# A minibinder on the helices and loops of a DjlA-like domain

The surface this binder covers is a stretch of helices with a hydrophobic patch in the middle, a loop carrying an aspartate on one side, and a cluster of mixed charges on the other. It belongs to a co-chaperone DjlA N-terminal domain-containing protein from Melioribacter.

Target sequence: MELSLIDRSNYLKGILILIGKDKKLSIKEKNMFKSLGKALGFGEEFCEEVMEDLLENEYLIEEPPRFEKKEIAKLFFKDGLKLALSDGDIHLYELNWLNLVAEKNELDKEWRLYTYNNFKEYYNGFDGNFEIEKILSHQT

Starting binder, 64 residues: MKEKYKELLKKYRKYPMRKELAKEVADLYFEYPLGDTTEEELKEAVKRLEEIIERGIKEYEEEQ

Backbone model:
Amino acid sequence: MELSLIDRSNYLKGILILIGKDKKLSIKEKNMFKSLGKALGFGEEFCEEVMEDLLENEYLIEEPPRFEKKEIAKLFFKDGLKLALSDGDIHLYELNWLNLVAEKNELDKEWRLYTYNNFKEYYNGFDGNFEIEKILSHQT
Amino acid sequence: MKEKYKELLKKYRKYPMRKELAKEVADLYFEYPLGDTTEEELKEAVKRLEEIIERGIKEYEEEQ
């Protein structure tokens, strides 16, 4: 499955909004973000610019993205869960953003609950693998 | 009840045992997400969240 530039950009920005809740990114979060950006086909300089833009802008104008296919939105929700659970300190901001994106993409409540229950193993740990990479590895 | 639920979801993070509670709170949130939960369900969600917090406080104090 191919990802459009718009979907890739929305995916990257959507993850940044998730992890950037306090306008601060740890070194670990910055590295995870750059790794995701690389997997999505973005250069490191672009990823740094996007992170800098986040720090200078308020979250007031960011709308939850609608992806071209629900499959992409499902991967986003899964990657979002991995990241939100990874530090063992769960914020309402993170949960709410995941729900807003899921609602925008018409992912039902039962699927979200089922997926959450299957992803609880990432609690207080991130395995270094993004769900979106599963479809990107098949593009070549 | 929606505002009370929101307040408790933010409040639990102010306690020193918040990380011990986090999984239970997340479990509850995905059962009763803010956007898709009826008023009757919100009453149950608030009740369960209060119980989670109260239990967490009691256990924390017993370890002191």

All structures here are computed, and every gain or loss in binding is a prediction rather than a measurement. Each round changes the binder and compares it with the baseline, the best design so far.

## The binder's loop and second helix

Round 1. Does D36R make this a weaker binder?

Result: Yes, it is predicted to be weaker. D36, in the loop after helix 2, forms a salt bridge with the target's R112 and rests against K109. With arginine there, the complex cannot be modelled reliably. Facing two positive residues probably costs more than it gains by pairing with the target's nearby E103.

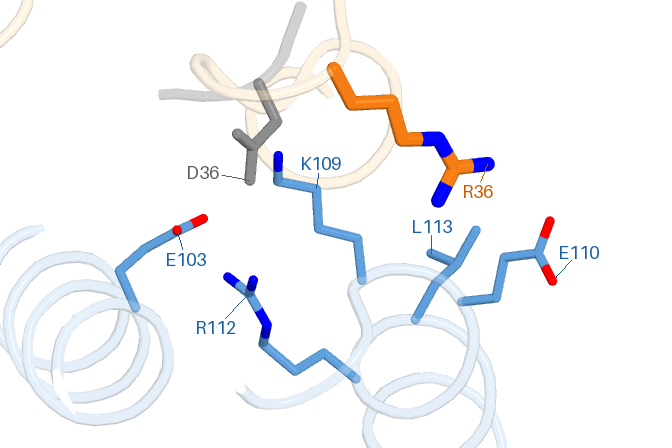
D36R near the target's E103, K109 and R112, with the old side chain in gray, the new one in orange and target residues in blue. Throughout, dashed lines are the polar contacts of just the one model drawn; a bond that most other predictions lack is treated as absent in the text.

Round 2. Is binding worse or better with A22E+G35N+T37D?

Result: Better in the prediction, and this becomes the baseline. In the loop, N35 hydrogen-bonds to the target's E103, which glycine only grazed, and D37 adds a salt bridge to K109. On helix 2, E22 gives up alanine's contacts with the target's I90 and Y123 and sits near the like-charged D89. The loop changes look the more helpful, but this round cannot separate them.

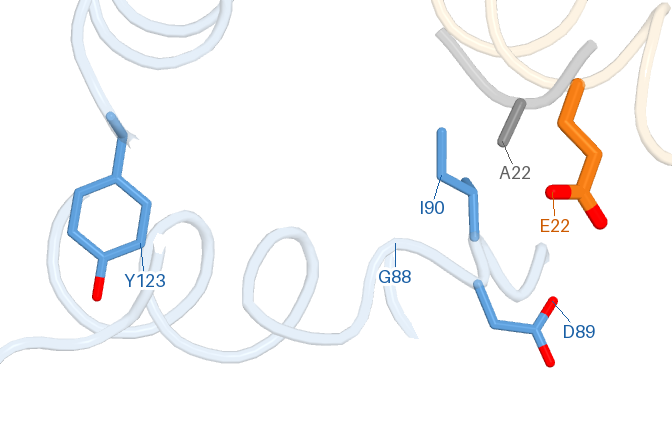
A22E beside the target's D89, I90 and Y123.

Round 3. If N35A were the only difference, would binding remain the same?

Result: No, predicted binding falls sharply. Alanine cannot make asparagine's hydrogen bond to the target's E103, and no dependable binding mode emerges. The amide may help anchor the loop.

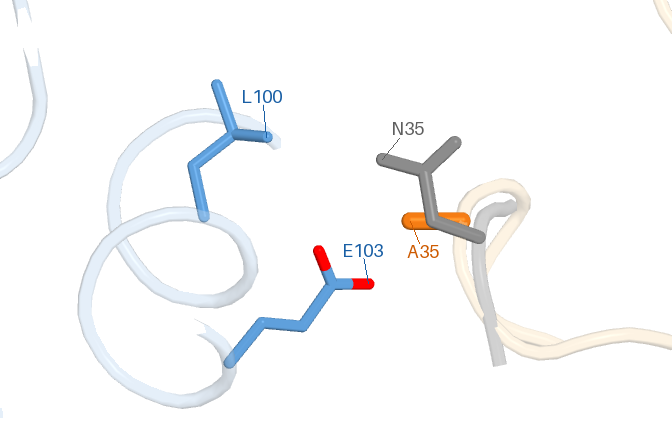
N35A near the target's L100 and E103.

Round 4. How would the binder fare with F30Y+E31D?

Result: Likely far worse than the baseline. F30, on helix 2, nestles among the target's F77, L81, L95 and Y116, while E31 only skims K109 and L113. The new complex is too uncertain to read. Burying a hydroxyl in a greasy pocket is a plausible cause, though E31D may contribute.

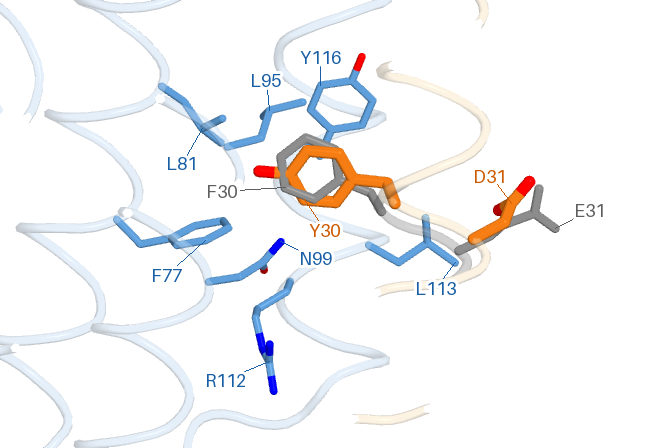
F30Y+E31D, with target residues including F77, L81, L95 and Y116.

## Around the target's D89 and Y116

Round 5. Does R13A reduce binding?

Result: No, predicted binding increases, and the baseline takes on A13. The helix 1 arginine hydrogen-bonds to the backbone of the target's I90, whereas alanine just brushes L92. The contacts do not explain the gain.

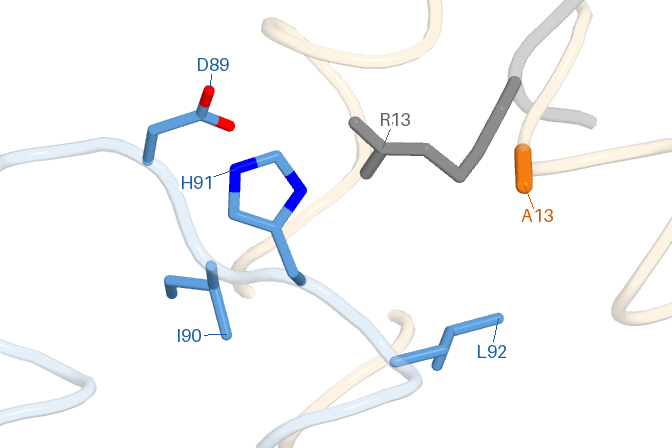
R13A beside the target's I90, H91 and L92.

Round 6. Is binding increased, decreased or unchanged by R18G?

Result: Decreased, by prediction. Glycine removes the salt bridge between R18, on helix 2, and the target's D89. Neighbouring K19 and E22 also lose contacts with that target loop, suggesting that the arginine steadies this edge.

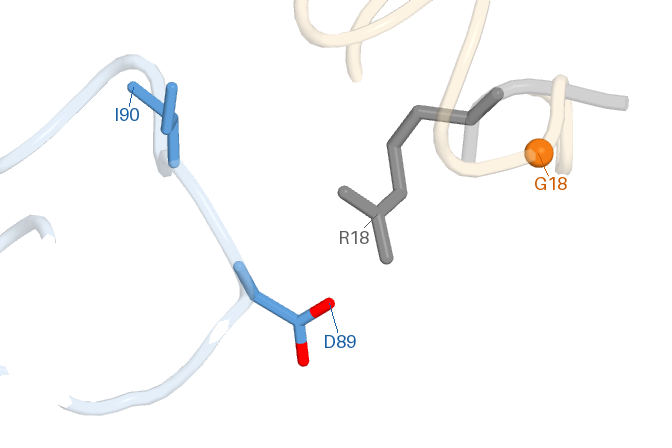
R18G near the target's D89 and I90.

Round 7. Does D27E weaken the binder?

Result: Yes, modelled binding is weaker. D27, on helix 2, lies against the target's Y116, hydrogen-bonds to it and pairs with K120. Glutamate keeps only the salt bridge, so its extra carbon seems to spoil the fit with the tyrosine.

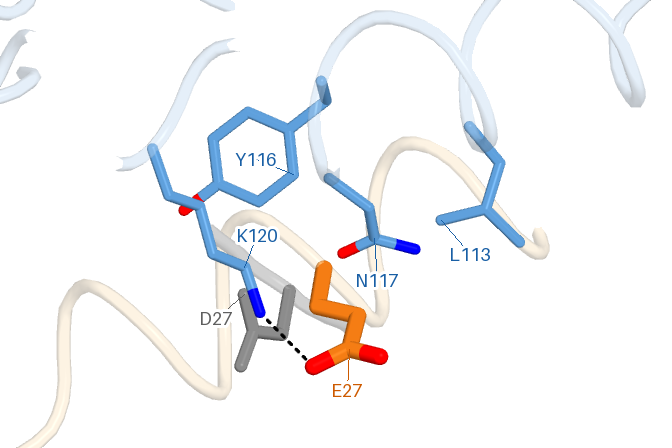
D27E beside the target's Y116 and K120.

Round 8. Is binding worse or better with E22D?

Result: Worse, as computed. By now E22 touches the target's D89 and hydrogen-bonds to the backbone of I90. Aspartate still touches I90 but loses the bond, perhaps for lack of reach, and the binder's K19 loses its bond to the target's G88.

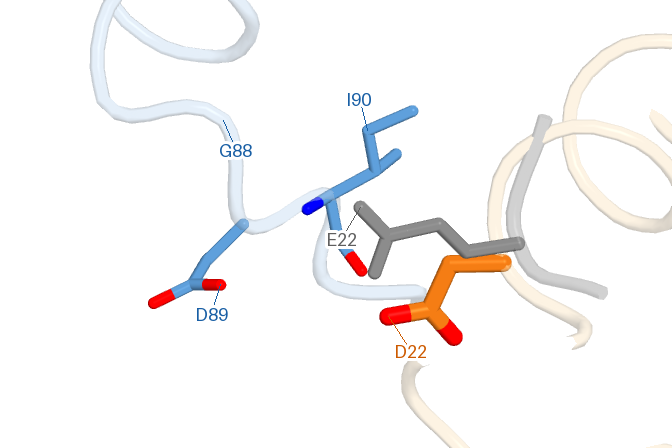
E22D beside the target's G88, D89 and I90.

Round 9. With D27V alone, would binding stay the same?

Result: No, a large drop is predicted. Valine can neither hydrogen-bond to the target's Y116 nor pair with K120, and the binder's placement becomes uncertain. Losing both interactions apparently hurts more than losing one, as glutamate does.

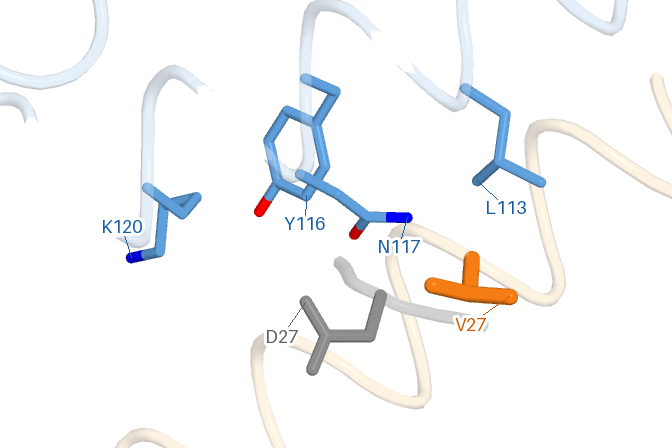
D27V near the target's Y116 and K120.

## The target's L92 and its neighbours

Round 10. How would a binder carrying Y29T+N35Q fare?

Result: Likely worse than the baseline. Y29, on helix 2, lies against the target's L95 and hydrogen-bonds to N96, but the smaller threonine hardly reaches that surface. Q35 leaves the target's E103 for N96 and L100. Either change could be responsible.

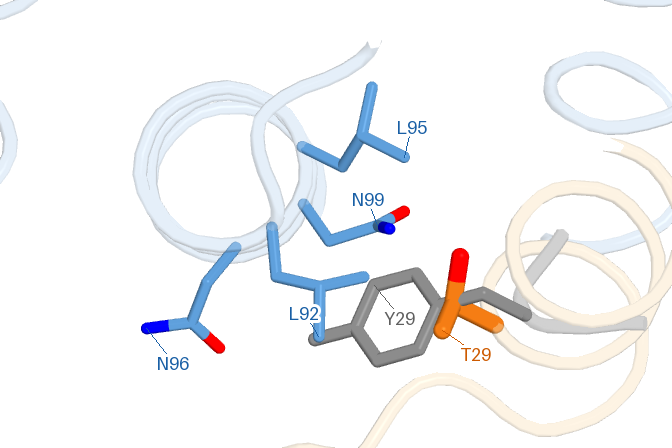
Y29T beside the target's L92, L95, N96 and N99.

Round 11. Does Y15L+E22A reduce binding?

Result: No, predicted binding rises substantially, making this the baseline. Returning to A22 sacrifices a hydrogen bond to the target's I90 but removes a negative charge beside D89. The binder's A13, K19 and F30 gain contacts with the target's L92, D89 and L113, respectively. Relief of repulsion is a reasonable guess, though Y15L could act indirectly, since neither residue at that loop position keeps steady contact with the target.

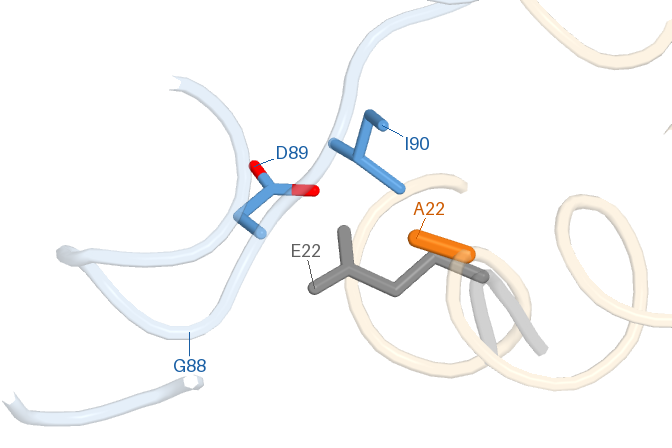
E22A beside the target's G88, D89 and I90.

Round 12. Does Y12V leave binding increased, decreased or unchanged?

Result: Greatly decreased in the prediction. Y12, on helix 1, only grazes the target's I90, and valine makes no lasting contact. Yet the binder's A13 and Y29 both lose the target's L92, and Y29 loses its bond to N96. The tyrosine may hold these neighbours in position.

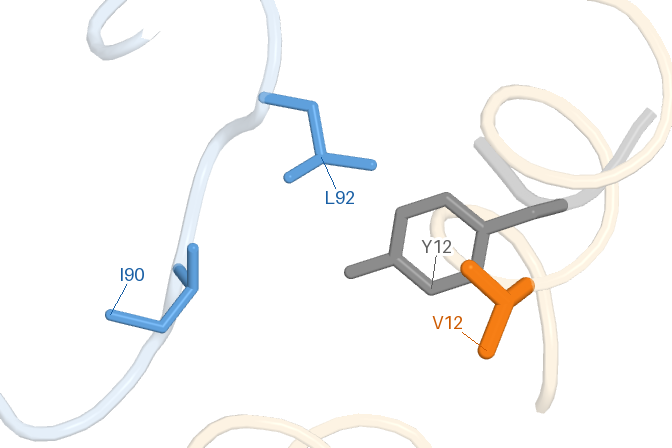
Y12V near the target's I90 and L92.

Round 13. Does R18S+A22Q+I57K make a weaker binder?

Result: Yes, it is predicted to be weaker. Serine loses arginine's salt bridge to the target's D89 and its contact with H91. Q22 gains a hydrogen bond to the target's I90 backbone, while position 57, on helix 3, stays off the interface. The lost bridge echoes R18G, but is not isolated here.

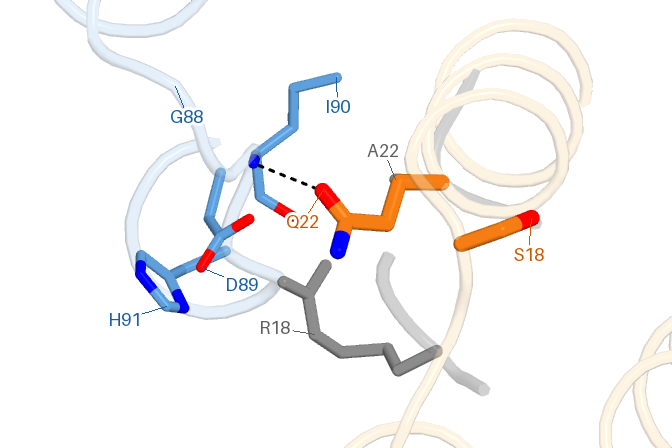
R18S and A22Q beside the target's D89, I90 and H91.

## The charged flanks and the hydrophobic centre

Round 14. Is binding worse or better with L34H+N35T+D36S?

Result: Much worse, as modelled. H34 loses the backbone hydrogen bond that L34 makes to the target's N99. T35 bonds to both N99 and E103, but S36 gives up the R112 salt bridge and the backbone bond with K109. Keeping a bond to E103 seems insufficient when the rest of the loop lets go.

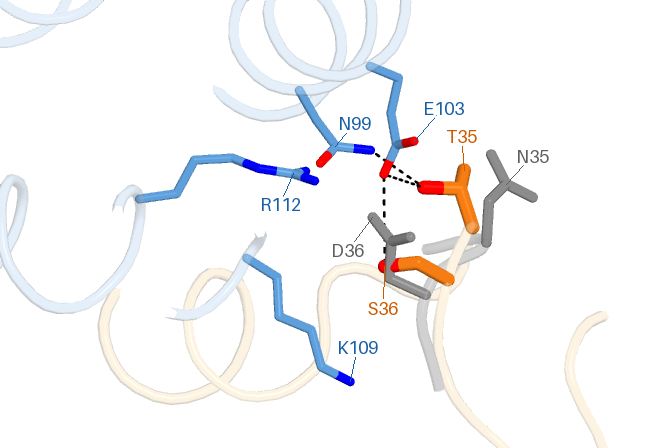
N35T and D36S near the target's N99, E103, K109 and R112.

Round 15. If Y12T+D27N+E41D were the only difference, would binding hold?

Result: No, it is expected to fall steeply, and the modelled complex is unreliable. Threonine removes the Y12 ring, N27 lacks the charge that pairs with the target's K120, and D41 shortens a helix 3 side chain that bridges to the target's K109. Any of these could matter.

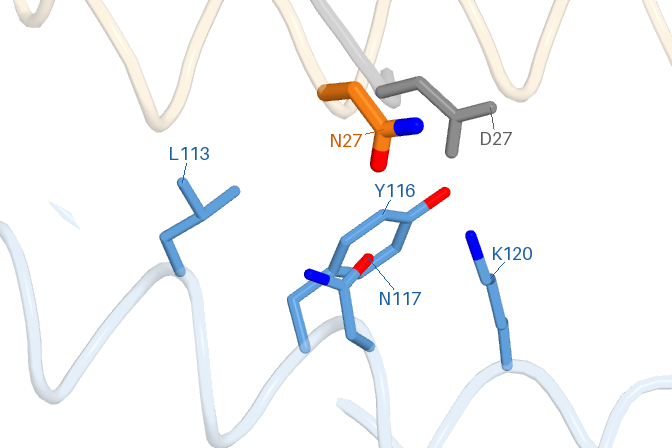
D27N beside the target's Y116 and K120.

Round 16. How would the binder fare with F30L?

Result: Likely far worse than the baseline. Leucine still touches the target's L95 and Y116 but loses F77, L81 and L113. Being hydrophobic appears not to be enough, as the pocket seems to need the ring's size and shape.

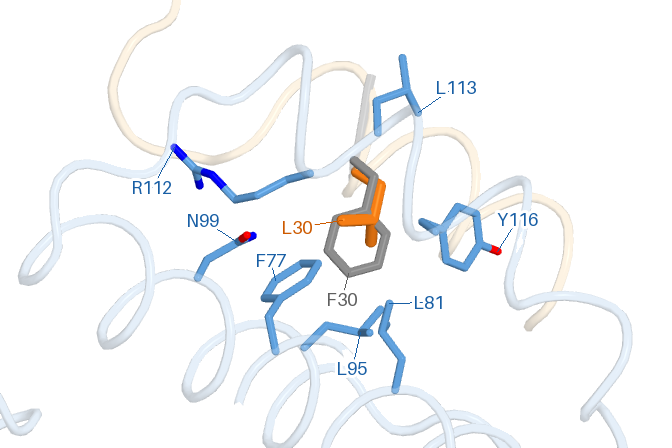
F30L among the target's F77, L81, L95, L113 and Y116.

Round 17. Does L9F reduce binding?

Result: Yes, predicted binding drops. Both side chains at this helix 1 position touch the target's L92. With phenylalanine, however, the binder's A13 loses L92 and its N35 loses the bond to E103, suggesting that the extra bulk shifts the binder.

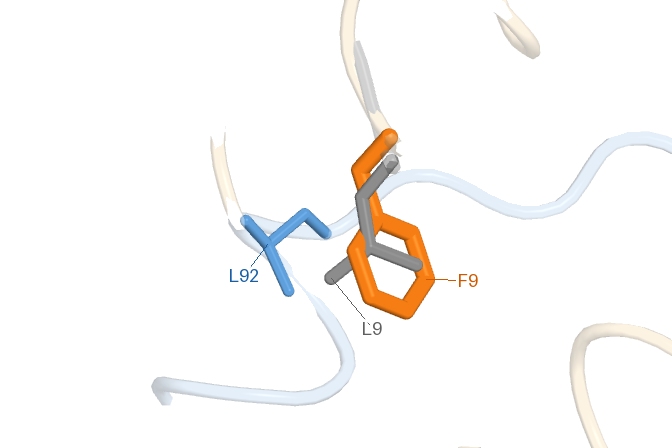
L9F beside the target's L92, with the old binder laid onto the new pose.

Round 18. Is binding increased, decreased or unchanged by Y12F+Y29F+D36L?

Result: Sharply decreased, by prediction. F12 has no steady target contact. F29 keeps the target's L95 and N99 but loses L92 and the hydrogen bond to N96, while L36 cannot pair with R112. Two hydroxyls and a charge disappear together, so the blame cannot be assigned.

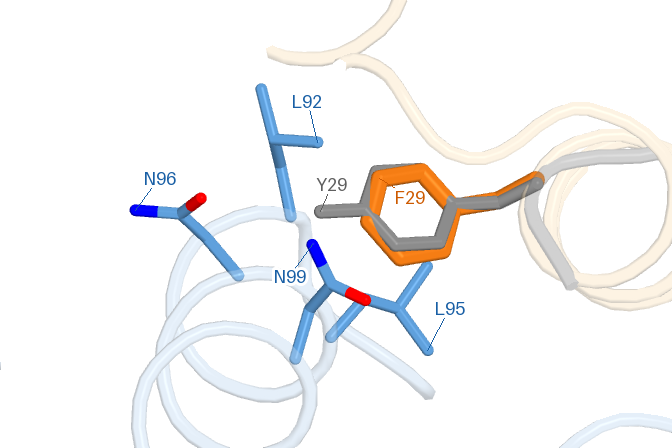
Y29F beside the target's L92, L95, N96 and N99.

## What this target asks of a binder

The best design comes from round 11 and differs from the start by R13A+Y15L+G35N+T37D. It is predicted to bind far better, with a confidently modelled interface.

Final sequence: MKEKYKELLKKYAKLPMRKELAKEVADLYFEYPLNDDTEEELKEAVKRLEEIIERGIKEYEEEQ

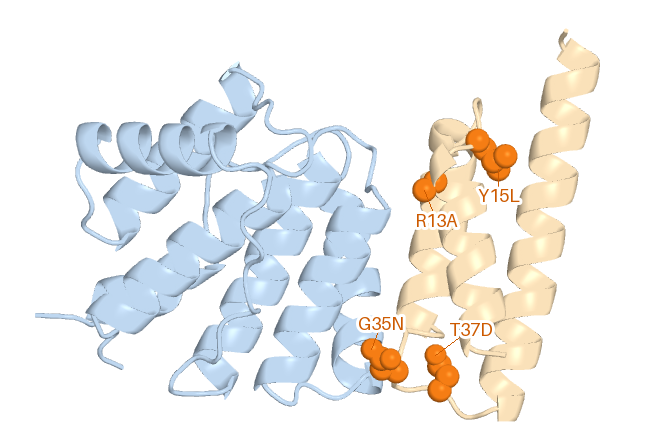
The final complex, with the target in pale blue, the binder in pale orange and side chains that differ from the start as orange spheres.

At the centre, the predictions favor phenylalanine at binder position 30, filling the pocket formed by the target's F77, L81, L95, L113 and Y116. Beside it, the short, acidic D27 reaches both Y116 and K120. Y29 covers the target's L95 and bonds to N96, though it is never changed alone.

On one flank, they favor the binder's N35 against the target's E103, and acids facing K109 and R112. D36 has direct support, while the case for D37 and E41 rests on contacts and combined changes. On the other flank, they favor R18 paired with the target's D89, the modestly sized L9 and A13 against L92, and Y12 as a likely support. Alanine at 22 is in the best design, but its benefit is not isolated.

The predictions argue against a positive charge at binder position 36, a smaller side chain at 30, a longer or nonpolar one at 27, extra bulk at 9, and trimming Y12, R18 or N35.